An arginine on a helix of the target, the chromosomal replication initiator DnaA C-terminal domain-containing protein, faced the CDR-H3 loop of an antibody Fv. Beside it lay a hydrophobic patch, bordered by a short polar loop and helical histidines.

Target: MEVVSKLVDKVCEKYTVSKHDIFSKGRTRDVVRARSIIYNLLYEGYNVSLSSMARLFNQDHTTIIHSLRNKQDKKNYWGVENSIWEEFEELKQSTF

Starting Fv: VH: QVQLQESGPGLVKPSQTLSLTCSFSGFSFSTQVVEVGWIRQPSGKGLEWLAYIDNEDDKQYNPSLKSRLTISKDTSKNQVSLKITSVTAADTAVYFCARMRLLTIKYWGQGTLVTVSS VL: DIQMTQSTSSLSASVGDRVTITCRASQRIKKFLAWYQQKPGKAVKLLIYYADRLQSGVPSRFSGSGSGTDYTLTISSLQQEDFATYFCQQSSDYHYTFGQGTKLEIK

The predicted pose of the binder on its target:
């Protein structure tokens, strides 16, 4: 709970997106990118399960799986390549 | 070097409870997101998923069998267990333990045969 | 519950043939479909996940395609070691449902 809120706030600040947009259904490039980072940080950094993330973000599990699979497969996602995942590693180490 | 090994009774009498244990290595519930579950295959027939359990102790069961199934884990022993109550001949099958990830099954055990017979 | 149908239970082919195995879901599954290879005495092997992504270590002659309810596994040039039973599996609803299997036999 507290970890999720702090992580969302940090990512929203870094990528200039609103917290409201993270929990909504909007699909602007920046919001989708920010959600992808959040899902992957919780999954890899805090062992938050797929079921828990679906509940926390009120999202279809398919959306979350798509994001997690894209990182695992190192797919270019939303015009970002290796740099998003380097930023991901920095965020993972700097939280809390 | 993920490995999963099933252990079961071989033979169970009708109406009894079938107990299965999966011992695994190469991963742990304590260090990563992971799901471990059970699939069975009657001789010459298709595969039927039974249940899985994840690192947060969340469980999913095959709805047609849910009233008879109980899945549990022992994280310190790297074990997952399945119980099937009130067994009949229809429960005779090879039982596989499997590791799921992102709703896909990458690693399967070799399977253990359980026969339900008087 | 979602049902998966492999309409062909057995298929005969020769080494070098192009083979296509089909799988149909009773409702849309959003590409949450995997293909597995099963041989007697061997562990089940994952070939394709998310409908069209090749699992690491699987030869590139294997490919998957499809969306919605209709999915296919293709072997572009059949090898001797590819004679096996092939299952599709969906997991779009947190439940795992398998097709009945398609046995690929030597012609």
């Amino acid at each position: 709970m507290e970890v999720v809120s702090k992580l969302v706030d940090k990512v929203c600040e870094k990528y200039t997106v609103s917290k409201h947009d993270i929990f909504s259904k909007g699909r602007t490039r920046d919001v989708v990118r920010a959600r992808s980072i959040i899902y992957n940080l919780l999954y890899e950094g805090y062992n938050v399960s797929l079921s828990s993330m679906a509940r926390l973000f009120n999202q279809d599990h398919t959306t979350i799986i798509h994001s997690l699979r894209n990182k695992q497969d190192k797919k270019n996602y939303w015009g970002v390549e290796n740099s998003i995942w380097e930023e991901f590693e920095e965020l993972k180490q700097s939280t809390f | 070097q993920v490995q999963l090994q099933e252990s079961g009774p071989g033979l169970v009498k009708p109406s009894q409870t079938l107990s299965l244990t999966c011992s695994f290595s190469g991963f742990s519930f304590s260090t990563q997101v992971v799901e471990v579950g059970w699939i069975r295959q009657p001789s010459g027939k298709g595969l039927e998923w039974l249940a899985y359990i994840d690192n947060e102790d969340d469980k999913q069961y095959n709805p047609s069998l849910k009233s008879r199934l109980t899945i549990s884990k022992d994280t310190s022993k790297n074990q997952v267990s399945l119980k099937i109550t009130s067994v009949t001949a229809a429960d005779t099958a090879v039982y596989f333990c499997a590791r799921m990830r992102l709703l896909t099954i990458k690693y399967w055990g070799q399977g253990t045969l359980v026969t339900v017979s008087s | 519950d979602i049902q998966m149908t492999q309409s062909t239970s057995s298929l005969s082919a020769s080494v070098g043939d192009r083979v296509t195995i089909t799988c149909r879901a009773s409702q849309r599954i959003k590409k949450f479909l995997a293909w597995y290879q099963q041989k007697p005495g061997k562990a089940v092997k994952l070939l394709i996940y998310y409908a069209d992504r090749l699992q690491s270590g699987v030869p590139s002659r294997f490919s998957g395609s499809g969306s919605g309810t209709d999915y296919t596994l293709t072997i572009s040039s059949l090898q001797q070691e590819d004679f096996a039973t092939y299952f599709c599996q969906q997991s779009s609803d947190y439940h795992y449902t398998f097709g009945q299997g398609t046995k690929l036999e030597i012609k």

All structures and outcomes here were computed, and none was confirmed by experiment. Numbering is sequential along each chain, with no antibody scheme. Binder residues are marked VH or VL; unmarked ones, like that arginine, Arg69, are the target's.

## Round 1: VH 55, VL 53 and 91

The model suggested that VH Asn55 to Tyr, VL Arg53 to Ser and VL Ser91 to Ile together lowered affinity. VH Asn55 had hydrogen-bonded to the Asn47 backbone, and VL Arg53 had formed a salt bridge with Asp73. Losing either could have mattered, but the variant could not be placed reliably.

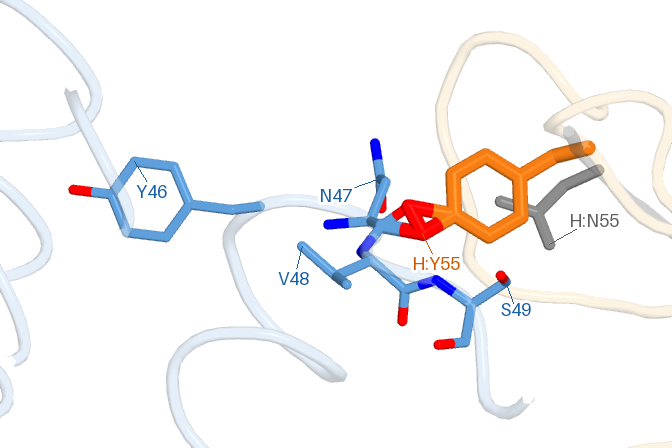
VH Asn55 to Tyr near target Asn47 and Ser49, with the old side chain gray, the new one orange and target residues blue. Throughout, dashed lines are the polar contacts of just the one model drawn; the text counts only contacts that most of the models share.

## Round 2: VH 31, 56 and 102

Checked in silico, VH Thr31 to Tyr, VH Glu56 to Ile and VH Leu102 to Gln looked like a downgrade. VH Glu56 had hydrogen-bonded to Ser49 and Ser52, which isoleucine's side chain cannot do, while VH Leu102 had nestled against Tyr43, Leu68 and Arg69. No dependable structure emerged, and the effects could not be separated.

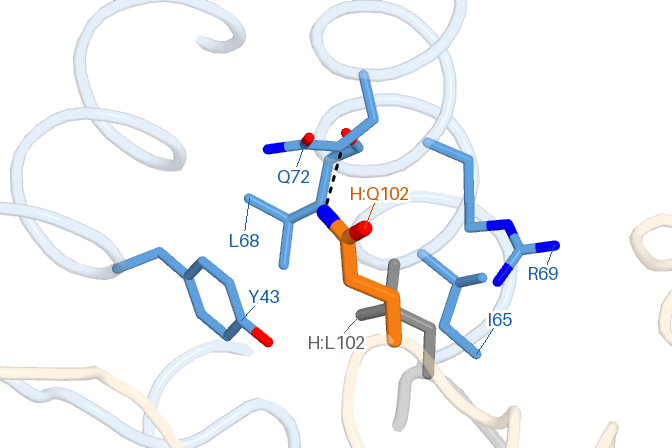
VH Leu102 to Gln among target Tyr43, Leu68 and Arg69.

## Round 3: VH 55, VL 49 and 50

When VH Asn55 to His, VL Tyr49 to Arg and VL Tyr50 to Ser were introduced, predicted binding held about steady. The histidine kept the bond to the Asn47 backbone. The arginine replaced a hydrogen bond to Asp73 with a salt bridge, and the serine bonded to Asp73 instead of His66. Gains and losses may have cancelled; the start remained the running best.

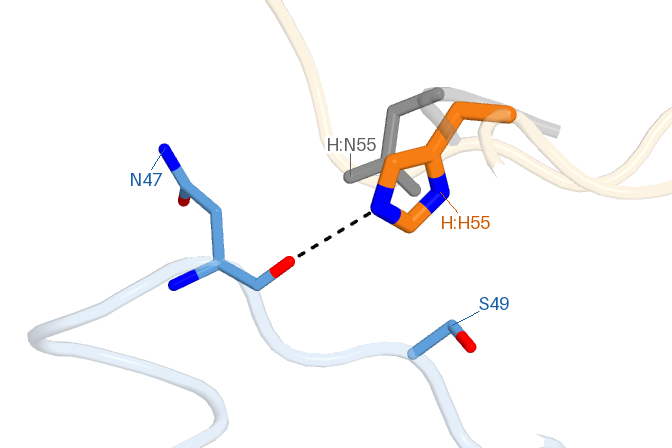
VH Asn55 to His beside target Asn47 and Ser49.

## Round 4: VH 102

Following VH Leu102 to Tyr, the Fv was expected to bind less tightly. Its placement was uncertain, but a hydroxyl-bearing ring in CDR-H3 may have fitted poorly where leucine had lain against Tyr43 and Leu68.

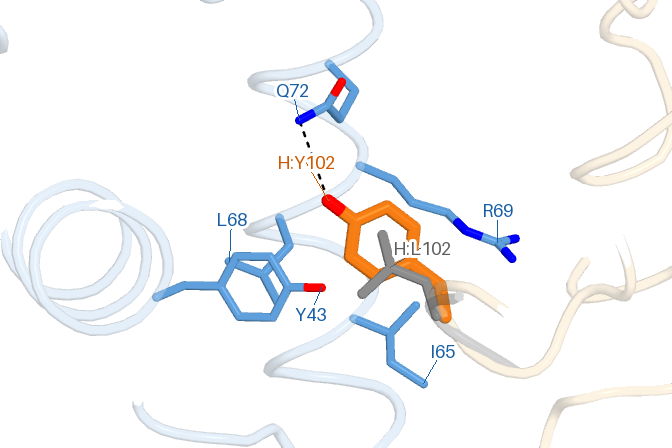
VH Leu102 to Tyr among target Tyr43, Leu68 and Arg69.

## Round 5: VL 32

What VL Phe32 to His produced was weaker predicted binding. The CDR-L1 phenylalanine had covered Thr62 and Ile65, a surface probably less suited to a polar ring, although the new contacts could not be determined.

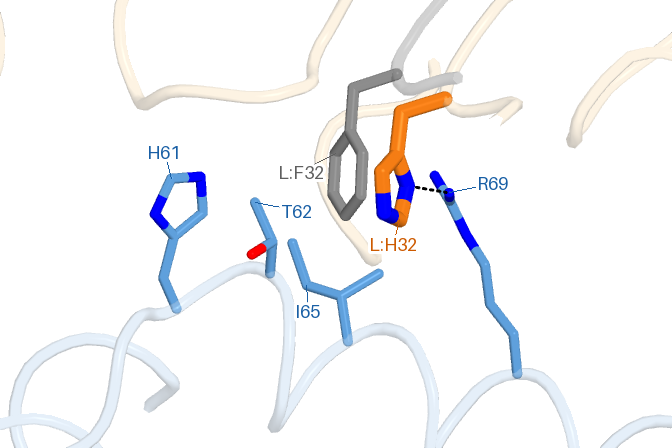
VL Phe32 to His near target Thr62 and Ile65.

## Round 6: VL 49

The model suggested that VL Tyr49 to Asp raised affinity. This framework position exchanged a hydrogen bond to Asp73 for a salt bridge with Arg69, and the charge pairing plausibly outweighed the loss of VH Leu102's packing against that arginine. The variant became the running best.

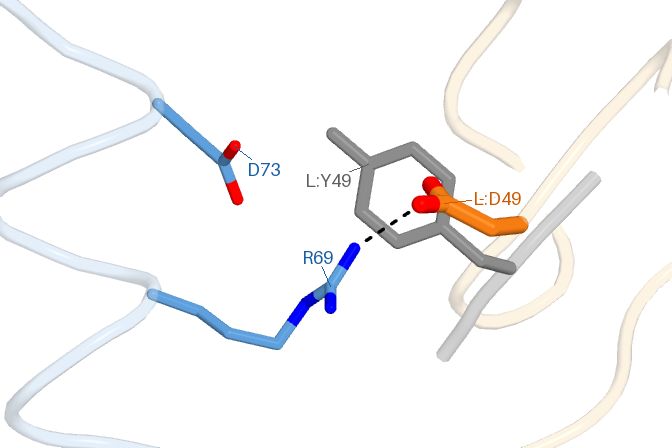
VL Tyr49 to Asp with target Arg69 and Asp73.

## Round 7: VH 32, 101 and 104

In silico, VH Gln32 to Arg, VH Arg101 to Trp and VH Thr104 to Asp looked like a severe downgrade. VH Arg101 had bonded to Tyr43 and paired with Glu44, whereas the other two had only grazed the target. Removing its charge may have hurt, but no trustworthy complex was available to check.

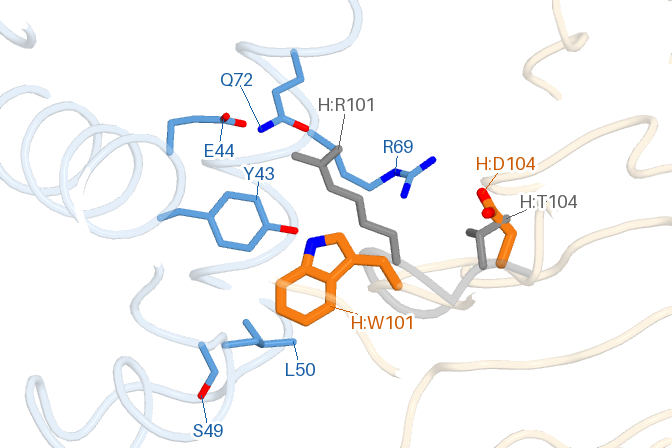
VH Arg101 to Trp and VH Thr104 to Asp, overlaid on the earlier pose near target Tyr43, Glu44 and Arg69.

## Round 8: VH 103

When VH Leu103 to Tyr entered the running best, predicted binding declined. This CDR-H3 leucine had rested on the aliphatic Leu50 and Ile65. Tyrosine may have been too large or polar, though its position remained unresolved.

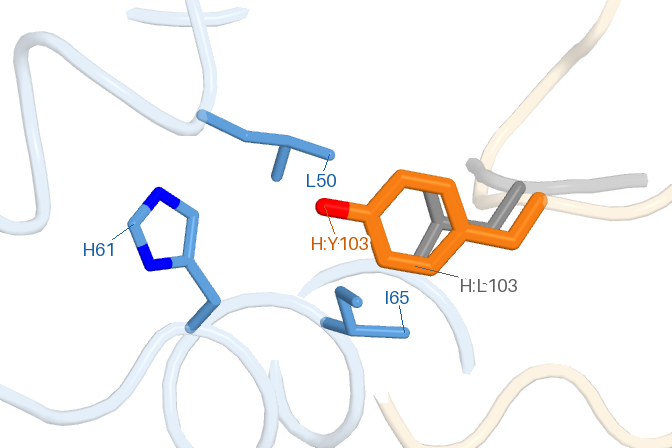
VH Leu103 to Tyr near target Leu50 and Ile65.

## Round 9: VH 33

Following VH Val33 to Pro, the Fv was expected to bind more tightly. Proline kept valine's packing against Tyr43 and Asn47 and added a backbone hydrogen bond to Tyr43. Nearby, VH Phe29 gained a backbone bond to Asn47, and VH Asp54 bonded to Ser49 and Ser51. The rigid ring may have favorably shaped CDR-H1, and it was carried forward.

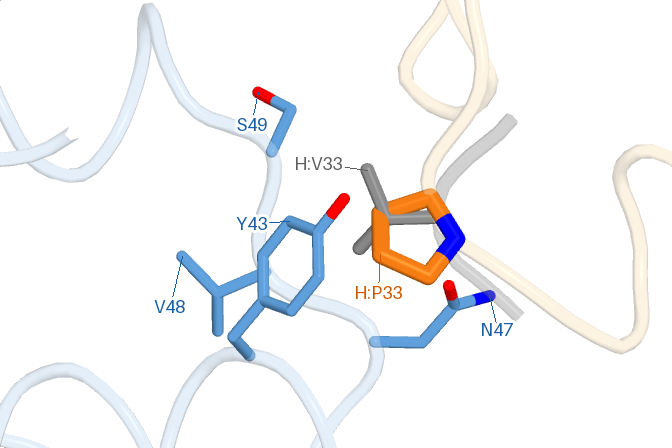
VH Val33 to Pro beside target Tyr43 and Asn47.

## Round 10: VL 32, 49 and 96

What VL Phe32 to Leu, VL Asp49 to Tyr and VL Tyr96 to Leu produced was tighter modelled binding. VL Leu32 reached His66 as well as Thr62 and Ile65. The restored tyrosine lay against Arg69 in place of the salt bridge, while VL position 96 made no lasting contact before or after. No single mutation could be credited, and all three were kept.

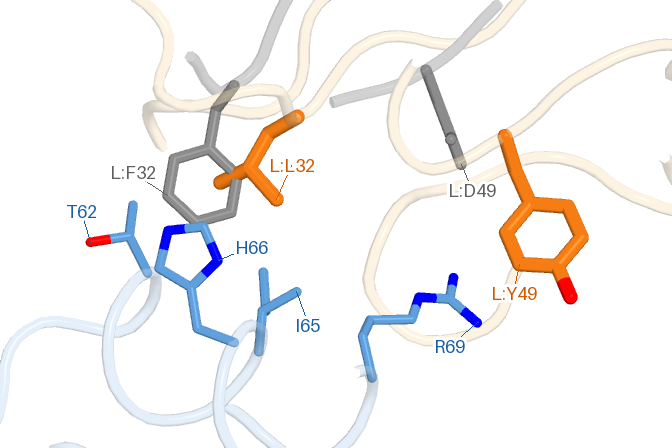
VL Phe32 to Leu and VL Asp49 to Tyr with target Thr62, Ile65, His66 and Arg69.

## Round 11: VH 102

The model suggested that VH Leu102 to Lys left affinity far lower. Leucine had sat among Tyr43, Ile65, Leu68 and Arg69. No clear binding mode emerged, but burying a positive charge in a hydrophobic patch beside an arginine would likely be costly.

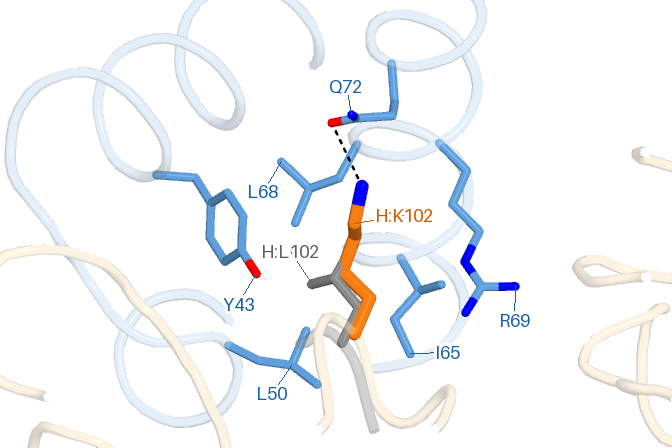
VH Leu102 to Lys among target Tyr43, Ile65, Leu68 and Arg69.

## Round 12: VL 32

Checked computationally, VL Leu32 to Trp looked like a large downgrade. Tryptophan still touched Thr62, Ile65 and His66; elsewhere, VL Tyr50 lost its packing against Arg69 and VH Leu103 regained Ile65. Crowding was possible, but the contacts did not explain so large a drop.

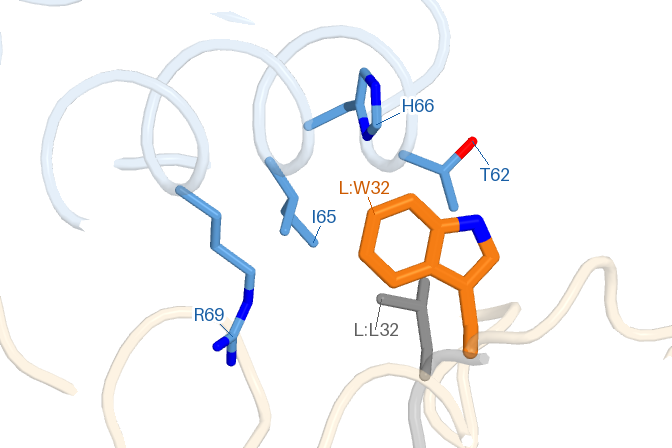
VL Leu32 to Trp near target Thr62, Ile65 and His66.

## Round 13: VH 55

When VH Asn55 to Leu was introduced, computed binding declined. Leucine's side chain could not hydrogen-bond to the Asn47 backbone, and neighboring VH Glu56 lost part of its hold on Ser49. CDR-H2 appeared to need a hydrogen-bonding group here.

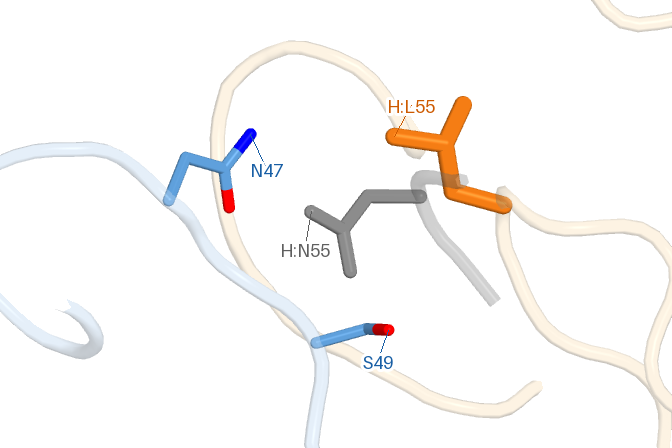
VH Asn55 to Leu near target Asn47 and Ser49.

## Round 14: VH 102 and VL 94

Following VH Leu102 to Trp and VL Tyr94 to Ser, the Fv was predicted to bind much less tightly. Tryptophan kept leucine's partners, reached Gln72 and hydrogen-bonded to Tyr43, while serine added a bond to His61. However, VH Arg101 lost its links to Glu44 and Arg69, and VH Ser30 its bond to Asn47. The pair's local gains may have come at the expense of the wider interface.

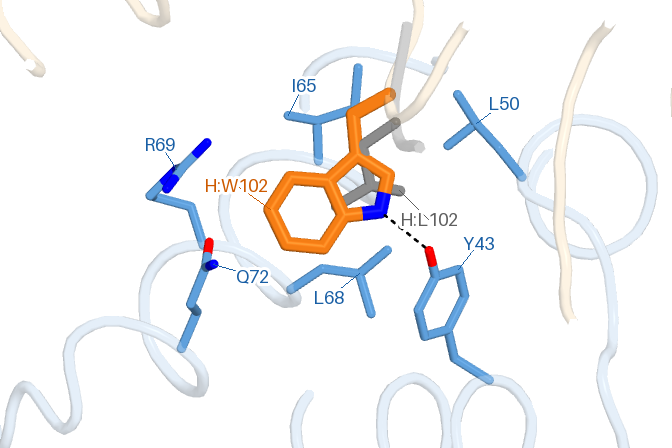
VH Leu102 to Trp among target Tyr43, Leu68, Arg69 and Gln72.

## Round 15: VH 101

What VH Arg101 to Tyr produced was weaker predicted binding. Tyrosine lay against Tyr43 and Arg69, but the salt bridge with Glu44 became a hydrogen bond, and the backbone bond to Arg69 disappeared. A positive charge probably suited this spot better.

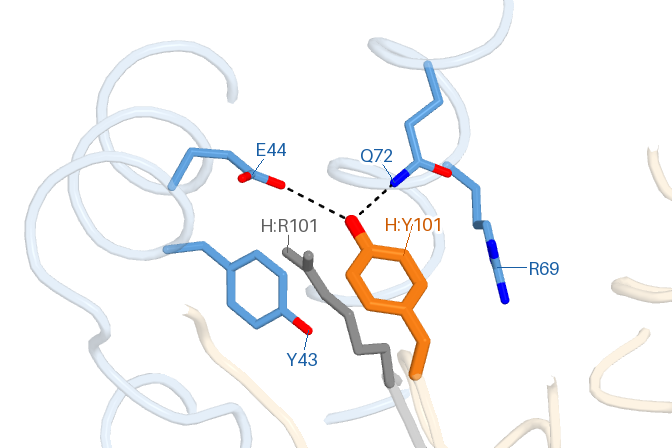
VH Arg101 to Tyr with target Tyr43, Glu44 and Arg69.

## Round 16: VL 49

The model suggested that VL Tyr49 to Phe left affinity about where it was. Either ring leaned on Arg69, implying that the hydroxyl contributed little. The running best kept tyrosine.

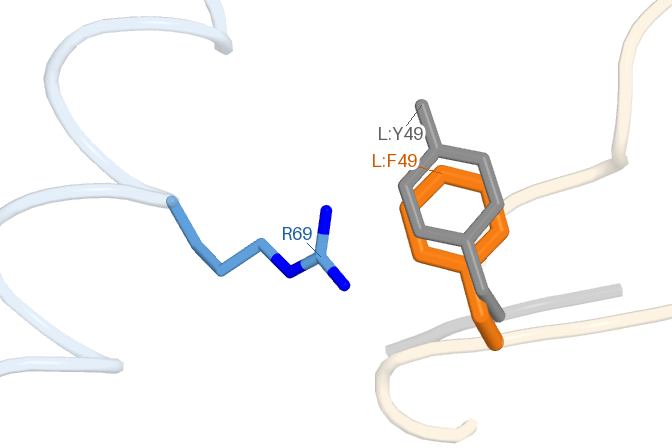
VL Tyr49 to Phe beside target Arg69.

## Round 17: VH 106 and VL 93

In silico, VH Lys106 to Glu with VL Asp93 to Val looked like an upgrade. Before and after, the CDR-H3 position had no persistent target contact and the CDR-L3 position only brushed His61, so the contacts offered no explanation. Both mutations were carried forward.

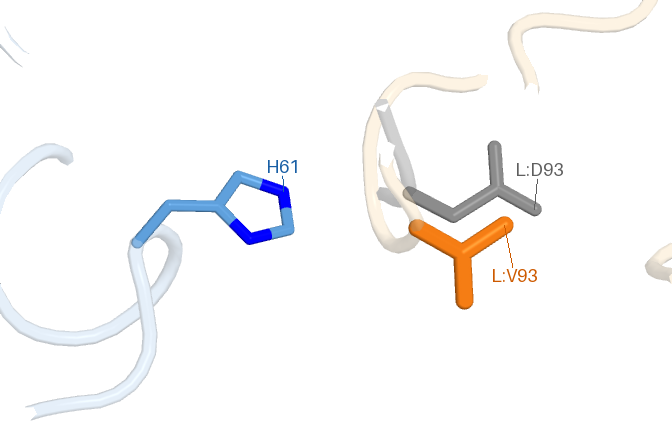
VL Asp93 to Val near target His61.

## Round 18: VH 32 and 33, VL 32

When VH Gln32 to Asn, VH Pro33 to Trp and VL Leu32 to His were introduced, predicted binding fell sharply. The complex could not be modelled with confidence. Added bulk where proline had met Tyr43 and Asn47, or polarity against Ile65, could have contributed.

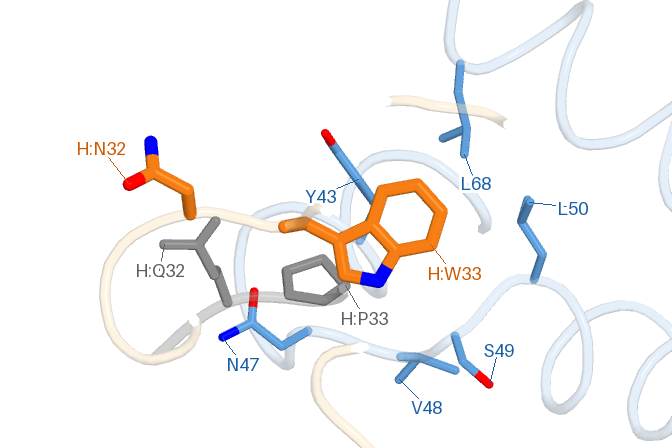
VH Pro33 to Trp and VH Gln32 to Asn near target Tyr43 and Asn47.

## The resulting design

The overall best came from round 17 and was predicted to bind far better than the start. It differed by VH Val33 to Pro, VH Lys106 to Glu, VL Phe32 to Leu, VL Asp93 to Val and VL Tyr96 to Leu.

Final Fv: VH: QVQLQESGPGLVKPSQTLSLTCSFSGFSFSTQPVEVGWIRQPSGKGLEWLAYIDNEDDKQYNPSLKSRLTISKDTSKNQVSLKITSVTAADTAVYFCARMRLLTIEYWGQGTLVTVSS VL: DIQMTQSTSSLSASVGDRVTITCRASQRIKKLLAWYQQKPGKAVKLLIYYADRLQSGVPSRFSGSGSGTDYTLTISSLQQEDFATYFCQQSSVYHLTFGQGTKLEIK

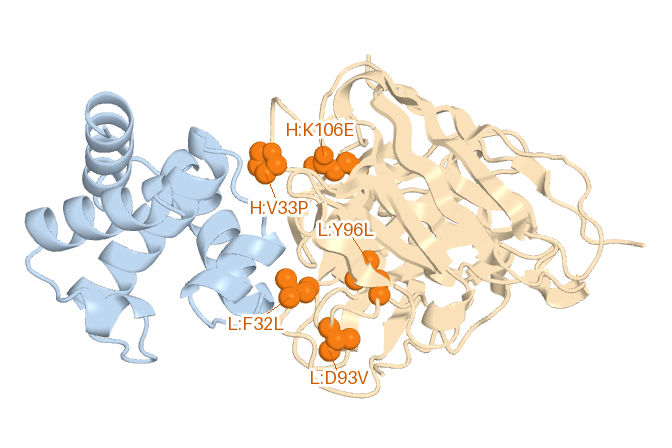
The final complex, with the target pale blue, the binder pale orange and side chains differing from the start as orange spheres.

The predictions favored leucines at VH 102 and 103 against the hydrophobic patch of Tyr43, Leu50, Ile65 and Leu68, flanked by proline at VH 33 and a moderately sized nonpolar residue at VL 32. Along Asn47 to Arg55, they favored a polar CDR-H2, with VH Asn55 bonding to the target backbone and acidic neighbors meeting the serines and Arg55.

Arginine was preferred at VH 101, although its Glu44 salt bridge was absent from the final model. VL 49 could meet Arg69 with either an acid or an aromatic ring, while VL Tyr50, VL Arg53 and VL Tyr94 held His66, Asp73 and His61, respectively. The predictions argued against charge or large rings at VH 102, tyrosine at VH 103, histidine or tryptophan at VL 32, and a nonpolar side chain at VH 55.